Client: The site we want to hold is a strand-rich surface where acidic and basic side chains sit close together, with tyrosines and greasy patches between them. A binder has to pair each charge with its opposite and still bury enough nonpolar surface. The target is pyruvate kinase from Bacillales, the enzyme that makes pyruvate in the last step of glycolysis, and the chain shown may be only one of its domains.
Target sequence: MNSHKYTLDRYEGDYAIFLKRPDELEQLRIHKQNLGQELEEGVIVQITEDGKGYTIELLQEDTKNAKKQINDLINELKNKNK
The binder is an antibody Fv, a heavy and a light variable domain.
Starting design, heavy then light: VH: QVQLKQSGAELMKPGASVKISCKATGYTYTNNFTEWVKQRPGHGLEWIGEIDTIFGITNYNEKFKGKATLTADTSSNTAYMQLSSLTSEDSAVYYCARPMPGPLGAQFLNVFEFWGQGTSVTVSS VL: DIQLTQSPASLSASVGETVTITCRASGNVRGFLAWYQQKQGKSPQLLVYNANKLADGVPSRFSGSGSGTQYSLKINSLQPEDFGNYYCQHSYSIKATFGGGTKLELK

The two are predicted to dock like this:
């Protein structure tokens, strides 16, 4: 059973395009029907292959932490520009 | 080892239609997509489109919409491309290709590791 | 759509020389760039993917590099079997786009 973390980078037509974390050097495309839920671009998911298909789990804490890191960087840049 | 075998060369009259086949052998269950590429003499490679053989969903280069129609028969592991209303501009070698398989049975997006031998289509003037 | 410009269009070189072929993208392809070799009368063969990863069985005298919009394929110590056509291709989106090609000829 193989499991990896991905960022949902974008949608192209009927496909969600995921980038494998952390280096984002591999693109995985998954048809929307196989997502199991509505997923927003930028979320972090765990994708697990179990021999019958994929399971996709939204990693809410990882997603929240990634958003916080972006916001912290933005605030740091604003402070340096003042 | 994946191998792609294409149908033989075609000599066609203007206005006709032709259907090219691409049969995969040595297949792994994780390769859903068949890609199609055009090459005219003295020109480079042009991506025509792709078909997801599991879902039957096609993605076309806009240039080839109305010209090319992609279908598949999963029971025989064969993809097809039909070219309609042939003109001399359609004289080319046509390749099928398949993406490189990735981890978790996934596929690298449009990295074409496996190529058919090509099918020459000649449209008489 | 992202367009790829290869240079040079043709190149003459001798066995043993080192050559470099370049590919410029009209937009950032984020390292998702592949190189193919096509010999006369044959199908394209994958050489490099993701800018710098060698495909299985490709000799180590081939190397890829680049990022963003600028990419290169380098062939060290050319061998007789290396003459032919070379194409770059971005794999950043579902719609694949190829460069115009580079013909590498024996001088």
């Amino acid at each position: 059973m193989n499991s990896h973390k991905y960022t949902l980078d974008r949608y192209e037509g009927d496909y969600a395009i995921f980038l494998k974390r952390p280096d984002e050097l591999e693109q995985l495309r998954i048809h929307k029907q196989n997502l199991g839920q509505e997923l927003e671009e930028g979320v972090i998911v765990q994708i697990t292959e179990d021999g019958k298909g994929y399971t996709i789990e939204l990693l809410q804490e990882d997603t929240k932490n990634a958003k916080k890191q972006i916001n912290d960087l933005i605030n740091e840049l604003k402070n340096k520009n003042k | 080892q994946v191998q792609l075998k294409q149908s033989g060369a075609e000599l066609m009259k203007p206005g006709a239609s032709v259907k090219i086949s691409c049969k995969a052998t040595g297949y792994t269950y994780t390769n859903n997509f068949t890609e199609w590429v055009k090459q005219r003499p003295g020109h480079g490679l042009e991506w025509i489109g792709e078909i997801d053989t599991i879902f039957g969903i096609t993605n076309y280069n806009e240039k080839f919409k109305g010209k090319a129609t992609l279908t598949a028969d999963t029971s025989s592991n064969t993809a097809y491309m039909q070219l309609s209303s042939l003109t001399s501009e359609d004289s080319a070698v046509y390749y099928c290709a398949r993406p490189m398989p990735g981890p978790l049975g996934a596929q690298f997006l449009n990295v074409f590791e496996f190529w058919g031998q090509g099918t020459s289509v000649t449209v008489s003037s | 759509d992202i367009q790829l410009t290869q240079s040079p269009a043709s190149l003459s070189a001798s066995v043993g020389e080192t050559v470099t072929i370049t590919c410029r993208a009209s937009g950032n392809v984020r390292g998702f760039l592949a190189w193919y070799q096509q010999k006369q009368g044959k199908s394209p063969q994958l050489l490099v993917y993701n800018a710098n990863k060698l495909a299985d069985g490709v000799p180590s005298r081939f190397s890829g590099s680049g990022s963003g919009t600028q990419y290169s394929l380098k062939i060290n110590s050319l061998q007789p079997e290396d003459f032919g056509n070379y194409y770059c291709q971005h794999s950043y989106s579902i719609k694949a786009t190829f460069g115009g090609g580079t013909k590498l000829e024996l001088k």

Consultant: Two notes before we begin. Everything here, structures and outcomes alike, is computed, and no binding has been measured. Residues are numbered straight along each chain, not by an antibody scheme. The start sets heavy E35 and E50 against target R29 as salt bridges, meaning pairs of opposite charges, and light R30 against target D9 and E24. Heavy L104 packs into a patch around target I47.

Client: The first round makes two replacements, heavy F33->W and light R30->Q. Which direction is the affinity predicted to move?

Consultant: Downward, by a large predicted margin, so the start remains the current lead. Heavy F33, in CDR-H1, packs on target Y15 and R29. Light R30, in CDR-L1, pairs with D9 and E24, though it also sits near the like-charged R10. The model places neither new side chain reliably. Q is neutral and cannot replace the charge pairing, which may matter here, but the round doesn't separate the two.

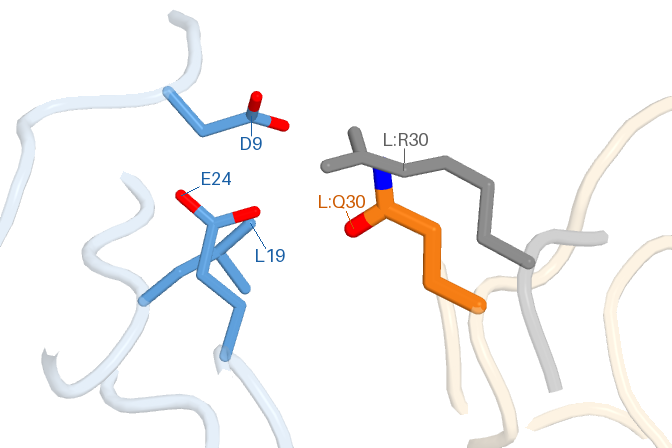
Light R30->Q, with the old side chain in gray, the new one in orange and target D9, L19 and E24 in blue. Throughout, dashed lines are the polar contacts of just the one model drawn; the discussion ignores those that don't recur across predictions.

Client: Next is heavy F55->G, in CDR-H2. Is it expected to favour or disfavour binding?

Consultant: It does neither; predicted affinity is about level, and the current lead stays. F55 packs on target H31, and G55, with no side chain, has no steady contact. Hydrogen bonds from heavy D52 to Y15 and from heavy N110 to R29 also disappear, while light Y92 gains packing on R10. That gain may offset part of the loss, but the contacts don't fully explain the level result.

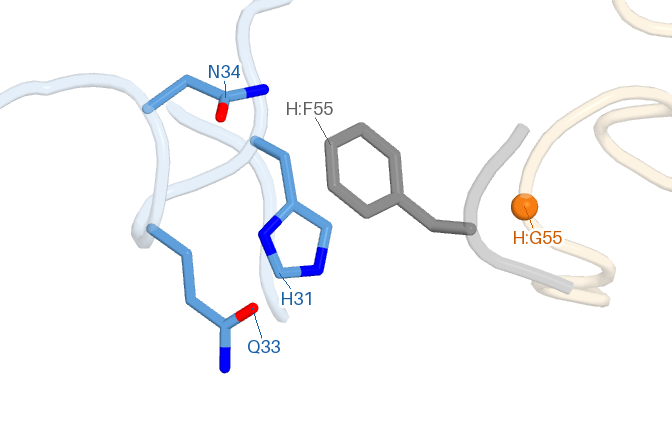
Heavy F55->G, near target H31, Q33 and N34.

Client: Back to heavy 33, this time alone: F33->L. Do we lose predicted affinity?

Consultant: No, it is about kept in the prediction, and the lead is unchanged. F33 touches both Y15 and R29; L33 keeps only R29, and light Y92 again picks up packing on R10. L is still nonpolar, which probably lets it stand in for F even without the ring.

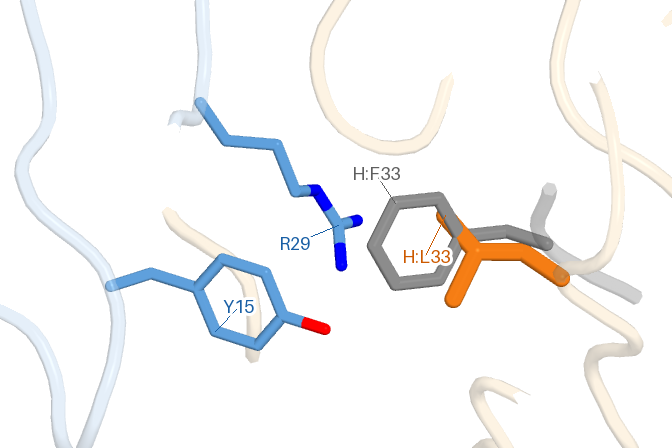
Heavy F33->L, beside target Y15 and R29.

Client: Briefly: light S91->T, in CDR-L3, and predicted binding?

Consultant: No real effect is predicted, so the current lead stands. Residue 91 holds target Q27 through a hydrogen bond from its own backbone, and T91 keeps it. Since the side chain isn't making that bond, a small change to it plausibly costs little. Heavy L104 does lose its packing on E49.

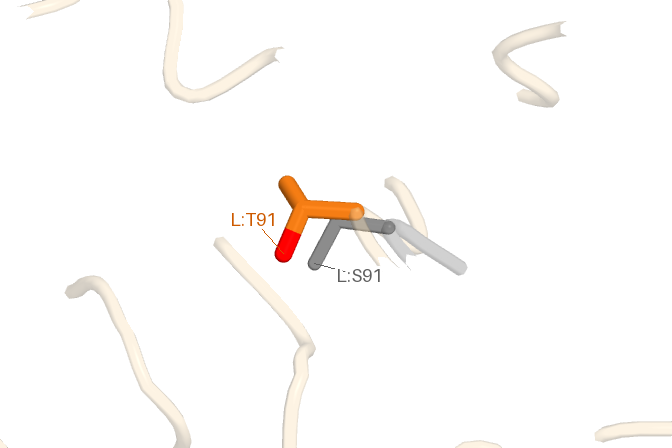
Light S91->T, with no target residue close enough to be drawn.

Client: The next round pairs heavy F33->K with heavy P103->N. Tighter or looser predicted binding?

Consultant: Looser, by a plain predicted margin, and the lead doesn't change. F33 packs on Y15 and R29, while P103, in CDR-H3, packs on target E26. Neither K33 nor N103 is placed with confidence. K puts a positive charge where R29 already carries one, a likely source of repulsion, though N103 could share the blame.

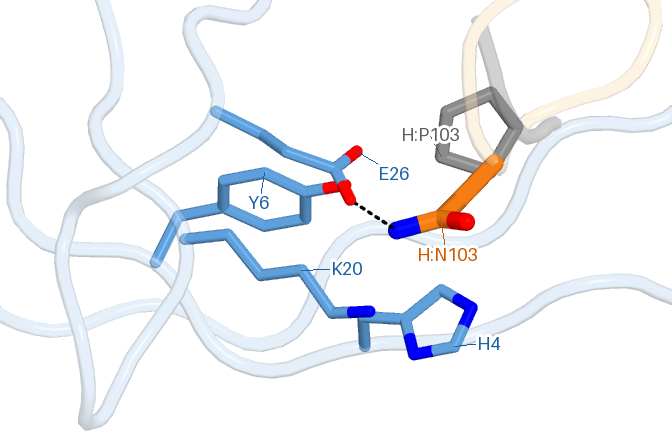
Heavy P103->N, near target H4, Y6, K20 and E26.

Client: Now heavy P103->R together with light Y92->E. Is this variant predicted to be a stronger binder?

Consultant: No, it's a much weaker one by prediction, and the current lead holds. P103 packs on E26, and Y92 makes a backbone hydrogen bond to target R10. On charge alone, R near E26 and E near R10 look attractive, yet the model can't settle either side chain. The contacts don't explain the size of the drop, or which replacement causes it. Opposite charge nearby is evidently no guarantee of a pair.

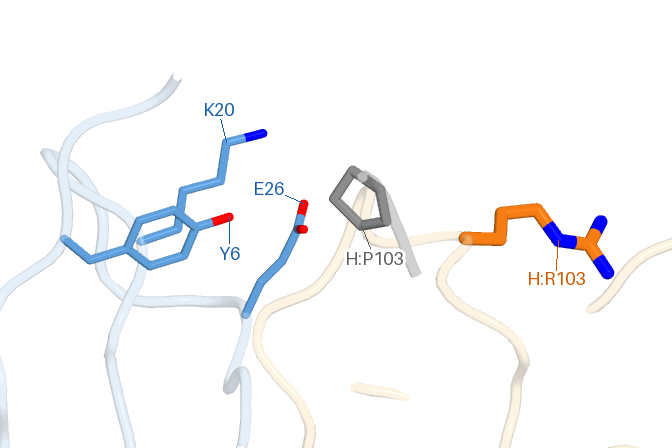
Heavy P103->R, laid onto the earlier design's pose, near target Y6, K20 and E26.

Client: Heavy I57->W is a single replacement in CDR-H2. Which way is affinity predicted to go?

Consultant: Upward, by a plain predicted margin, so W57 is carried forward in a new current lead. I57 packs on target D14 and H31; W57 keeps H31 and lets D14 go. Heavy D52 loses its hydrogen bond to Y15 and F55 its packing on H31, while light Y92 gains packing on R10. The likely benefit is a larger aromatic face against H31.

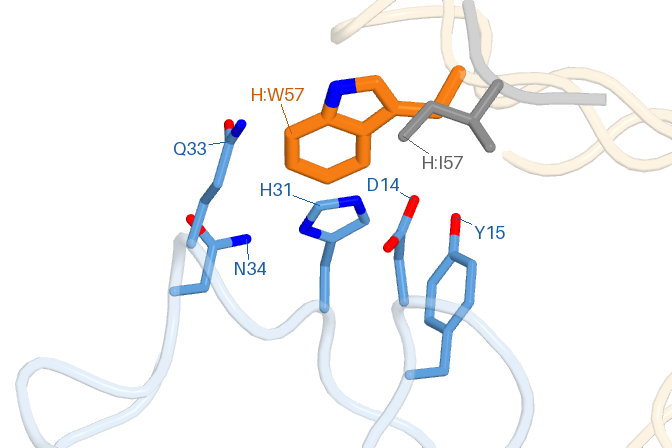
Heavy I57->W, among target D14, Y15, H31, Q33 and N34.

Client: With W57 in place, we try light F32->Y, in CDR-L1. Is it expected to favour or disfavour binding?

Consultant: Neither; the prediction is about level, and the W57 design remains the lead. F32 packs on target L19, L25, E26 and Q27. Y32 keeps only Q27, but its side chain gains a hydrogen bond to the backbone of E24. That polar gain probably balances the lost nonpolar contact. Heavy L104 also trades E49 for H4.

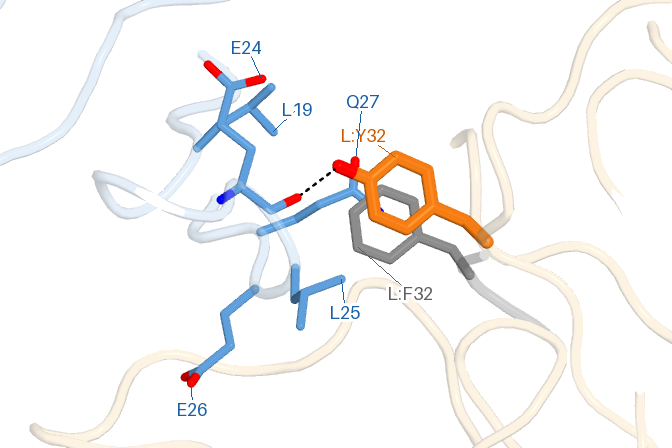
Light F32->Y, near target L19, E24, L25, E26 and Q27.

Client: If we make heavy F55->W and heavy P103->L together, do we lose predicted affinity?

Consultant: No, it is about kept by prediction, and neither replacement is carried forward. Beside W57, F55 has only a slight contact with target N34, and W55 has the same. P103 packs on E26, while L103 just grazes it. The added bulk at 55 seems to find nothing new to cover, which fits the level result.

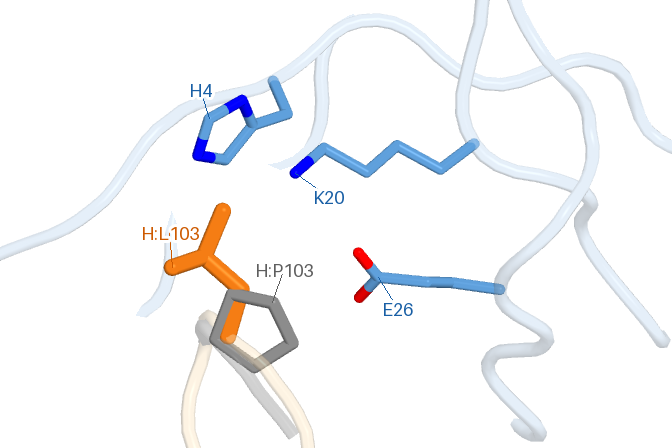
Heavy P103->L, near target H4, K20 and E26.

Client: Briefly: heavy N59->L, also in CDR-H2, and predicted binding?

Consultant: About no effect is predicted, so the lead stays. N59 makes only slight contact with target Y15 and R29, and L59 has no steady contact at all. With so little in place beforehand, there is probably little to lose.

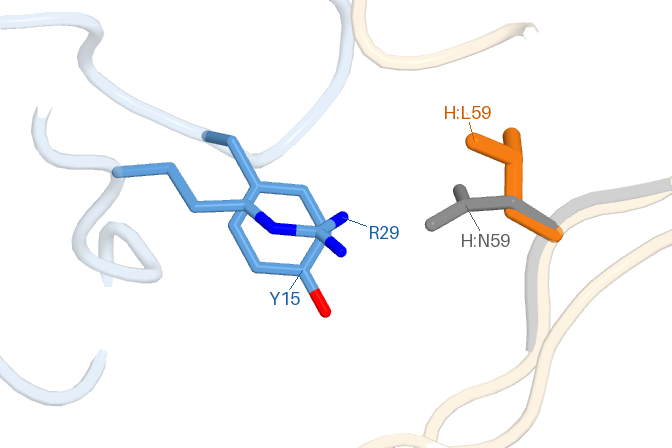
Heavy N59->L, beside target Y15 and R29.

Client: Heavy 55 comes up again, now as F55->D on its own. Tighter or looser predicted binding?

Consultant: Looser, with a large predicted drop, and the current lead is kept. F55 only grazes N34, and D55 has no steady contact, while heavy L104 gains packing on H4. Those contacts don't account for the fall. Losing the ring is a poor explanation too, since G55 came out level in the earlier background. The new negative charge is the likelier suspect.

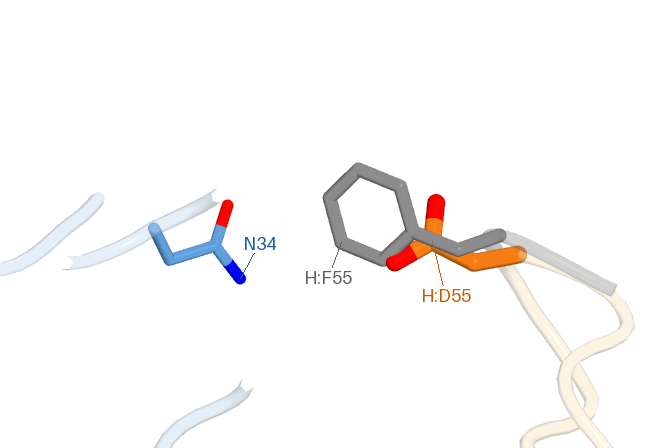
Heavy F55->D, near target N34.

Client: The next round combines heavy E35->D with heavy N59->A. Is the variant predicted to be a stronger binder?

Consultant: No, it is predicted to bind about as well, and the lead is unchanged. E35 forms a salt bridge with target R29; D35, one carbon shorter, makes no steady contact. A59 gives up N59's slight touch on Y15 and R29. Heavy L109 gains packing on I17, and L104 loses E49. Heavy E50 also pairs with R29, which may be why the loss is tolerated.

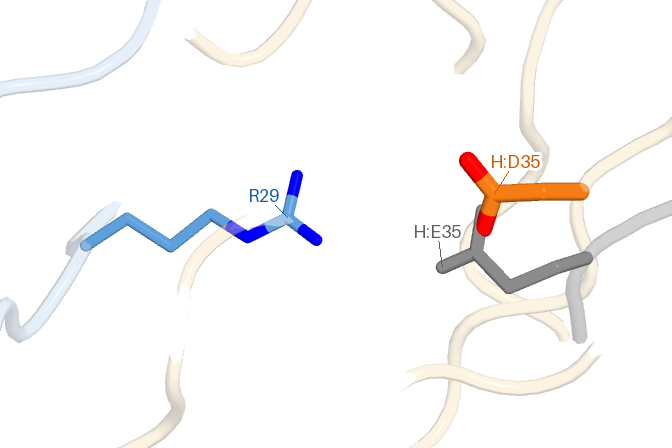
Heavy E35->D, beside target R29.

Client: Now heavy W57->R with light F32->W. Which direction is the affinity predicted to move?

Consultant: Nowhere much; it is predicted to stay about level, so W57 and F32 remain in the lead. R57 still packs on H31 and adds hydrogen bonds to target Q33 and N34. W32 packs on L19 and Q27, and its side chain bonds to the backbone of L25. Light Y92 loses its packing on R10. New polar contacts probably make up for lost aromatic surface at 57, but the pair can't be split.

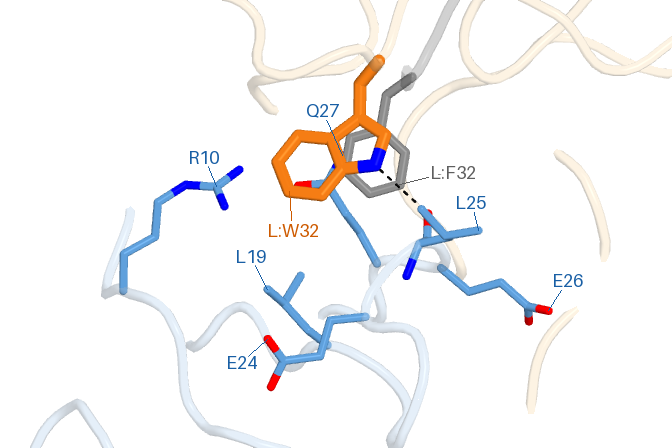
Light F32->W, among target R10, L19, E24, L25, E26 and Q27.

Client: In CDR-L3, light S91->E goes in with light S93->D. Is the pair expected to favour or disfavour binding?

Consultant: It disfavours binding, by a plain predicted margin, and the lead stays. E91 keeps the backbone hydrogen bond to Q27. S93 only grazes target R10 and E12, whereas D93 sits close to E12 with the same charge. Repulsion there is a reasonable inference, though E91 may contribute.

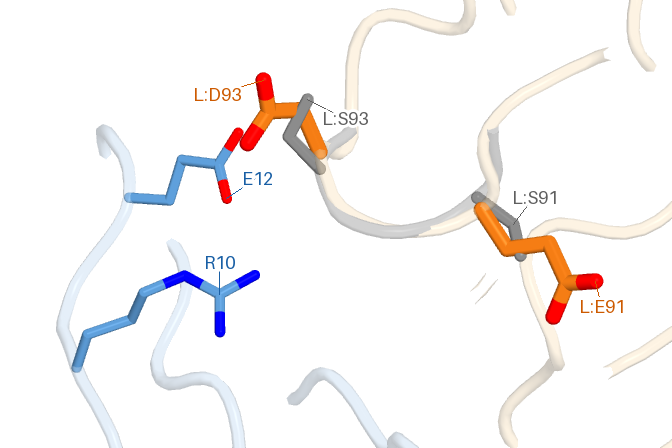
Light S91->E and S93->D, near target R10 and E12.

Client: If we make heavy F33->Y and heavy F108->M together, do we lose predicted affinity?

Consultant: No, we gain it, by a plain predicted margin, and both replacements join W57 in a new current lead. Y33 keeps F33's packing on Y15 and R29 and adds a hydrogen bond to Y15. F108, in CDR-H3, packs on E26; M108 only skims Q27. Elsewhere, heavy T30 bonds to E49, heavy N59 bonds to Y15, and P103 packs on K20. Y33 offers the clearer reason, a ring that can also hydrogen-bond, but the round doesn't isolate it.

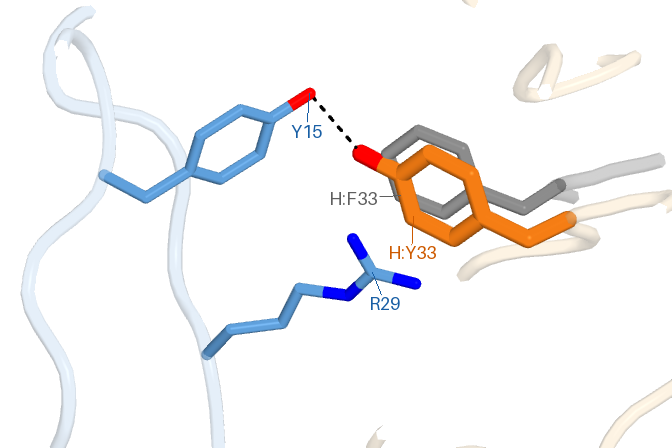
Heavy F33->Y, beside target Y15 and R29.

Client: On that design, we try heavy A106->L, in CDR-H3. Briefly, what happens to predicted binding?

Consultant: It is impaired, by a plain predicted margin, and the lead keeps A106. A106 barely meets target L28 and Y54, while L106 packs on both. Yet T30 loses its bond to E49, L104 its packing on Y54, and light I94 its packing on I17. The larger side chain probably disturbs its neighbours more than it helps.

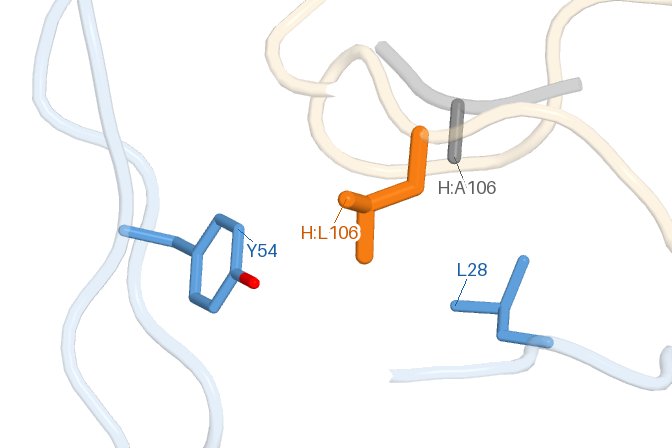
Heavy A106->L, beside target L28 and Y54.

Client: So which design comes out best overall?

Consultant: The current lead: the start plus heavy I57->W, F33->Y and F108->M. It is predicted to bind far better than the start, with moderate confidence in its modelled interface.
Best design, heavy then light: VH: QVQLKQSGAELMKPGASVKISCKATGYTYTNNYTEWVKQRPGHGLEWIGEIDTIFGWTNYNEKFKGKATLTADTSSNTAYMQLSSLTSEDSAVYYCARPMPGPLGAQMLNVFEFWGQGTSVTVSS VL: DIQLTQSPASLSASVGETVTITCRASGNVRGFLAWYQQKQGKSPQLLVYNANKLADGVPSRFSGSGSGTQYSLKINSLQPEDFGNYYCQHSYSIKATFGGGTKLELK

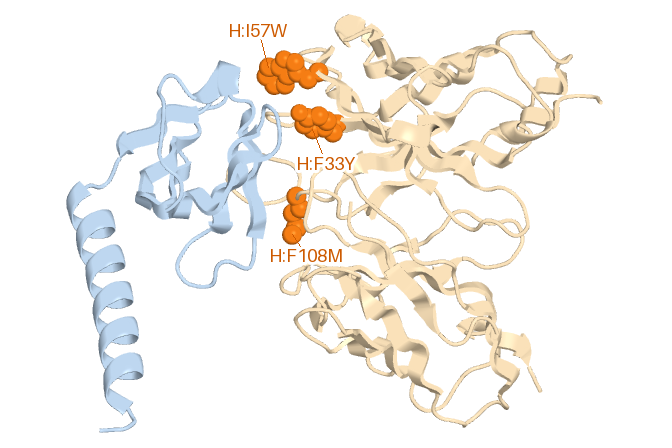
The whole final complex, with the target in pale blue, the binder in pale orange and the side chains that differ from the start as orange spheres.

Client: What does this target want from a binder?

Consultant: The predictions favor an aromatic side chain at heavy 57, against H31; W there is the one gain traced to a single replacement. At heavy 33 they favor a ring that can also hydrogen-bond, near Y15 and R29. L is tolerated, while W and K appear only in losing pairs.

R29 wants negative charge, which E35 and E50 supply, and some of it looks spare. D9 calls for positive charge from light R30, though the evidence against Q is shared with another replacement. Heavy L104 fills the nonpolar patch around I47 and Y54, a role read from contacts alone, as it is never varied.

Light 32 accepts F, Y or W, so an aromatic suits L25 and Q27. Light 91 works through its backbone, and S or T serves. Heavy 106 should stay small.

As for what to avoid, D at heavy 55 is predicted to be costly even though G is tolerated there. Acids at light 91 and 93, close to E12, look risky as a pair. At heavy 103, N and R appear only in losing pairs, so P remains the safer choice.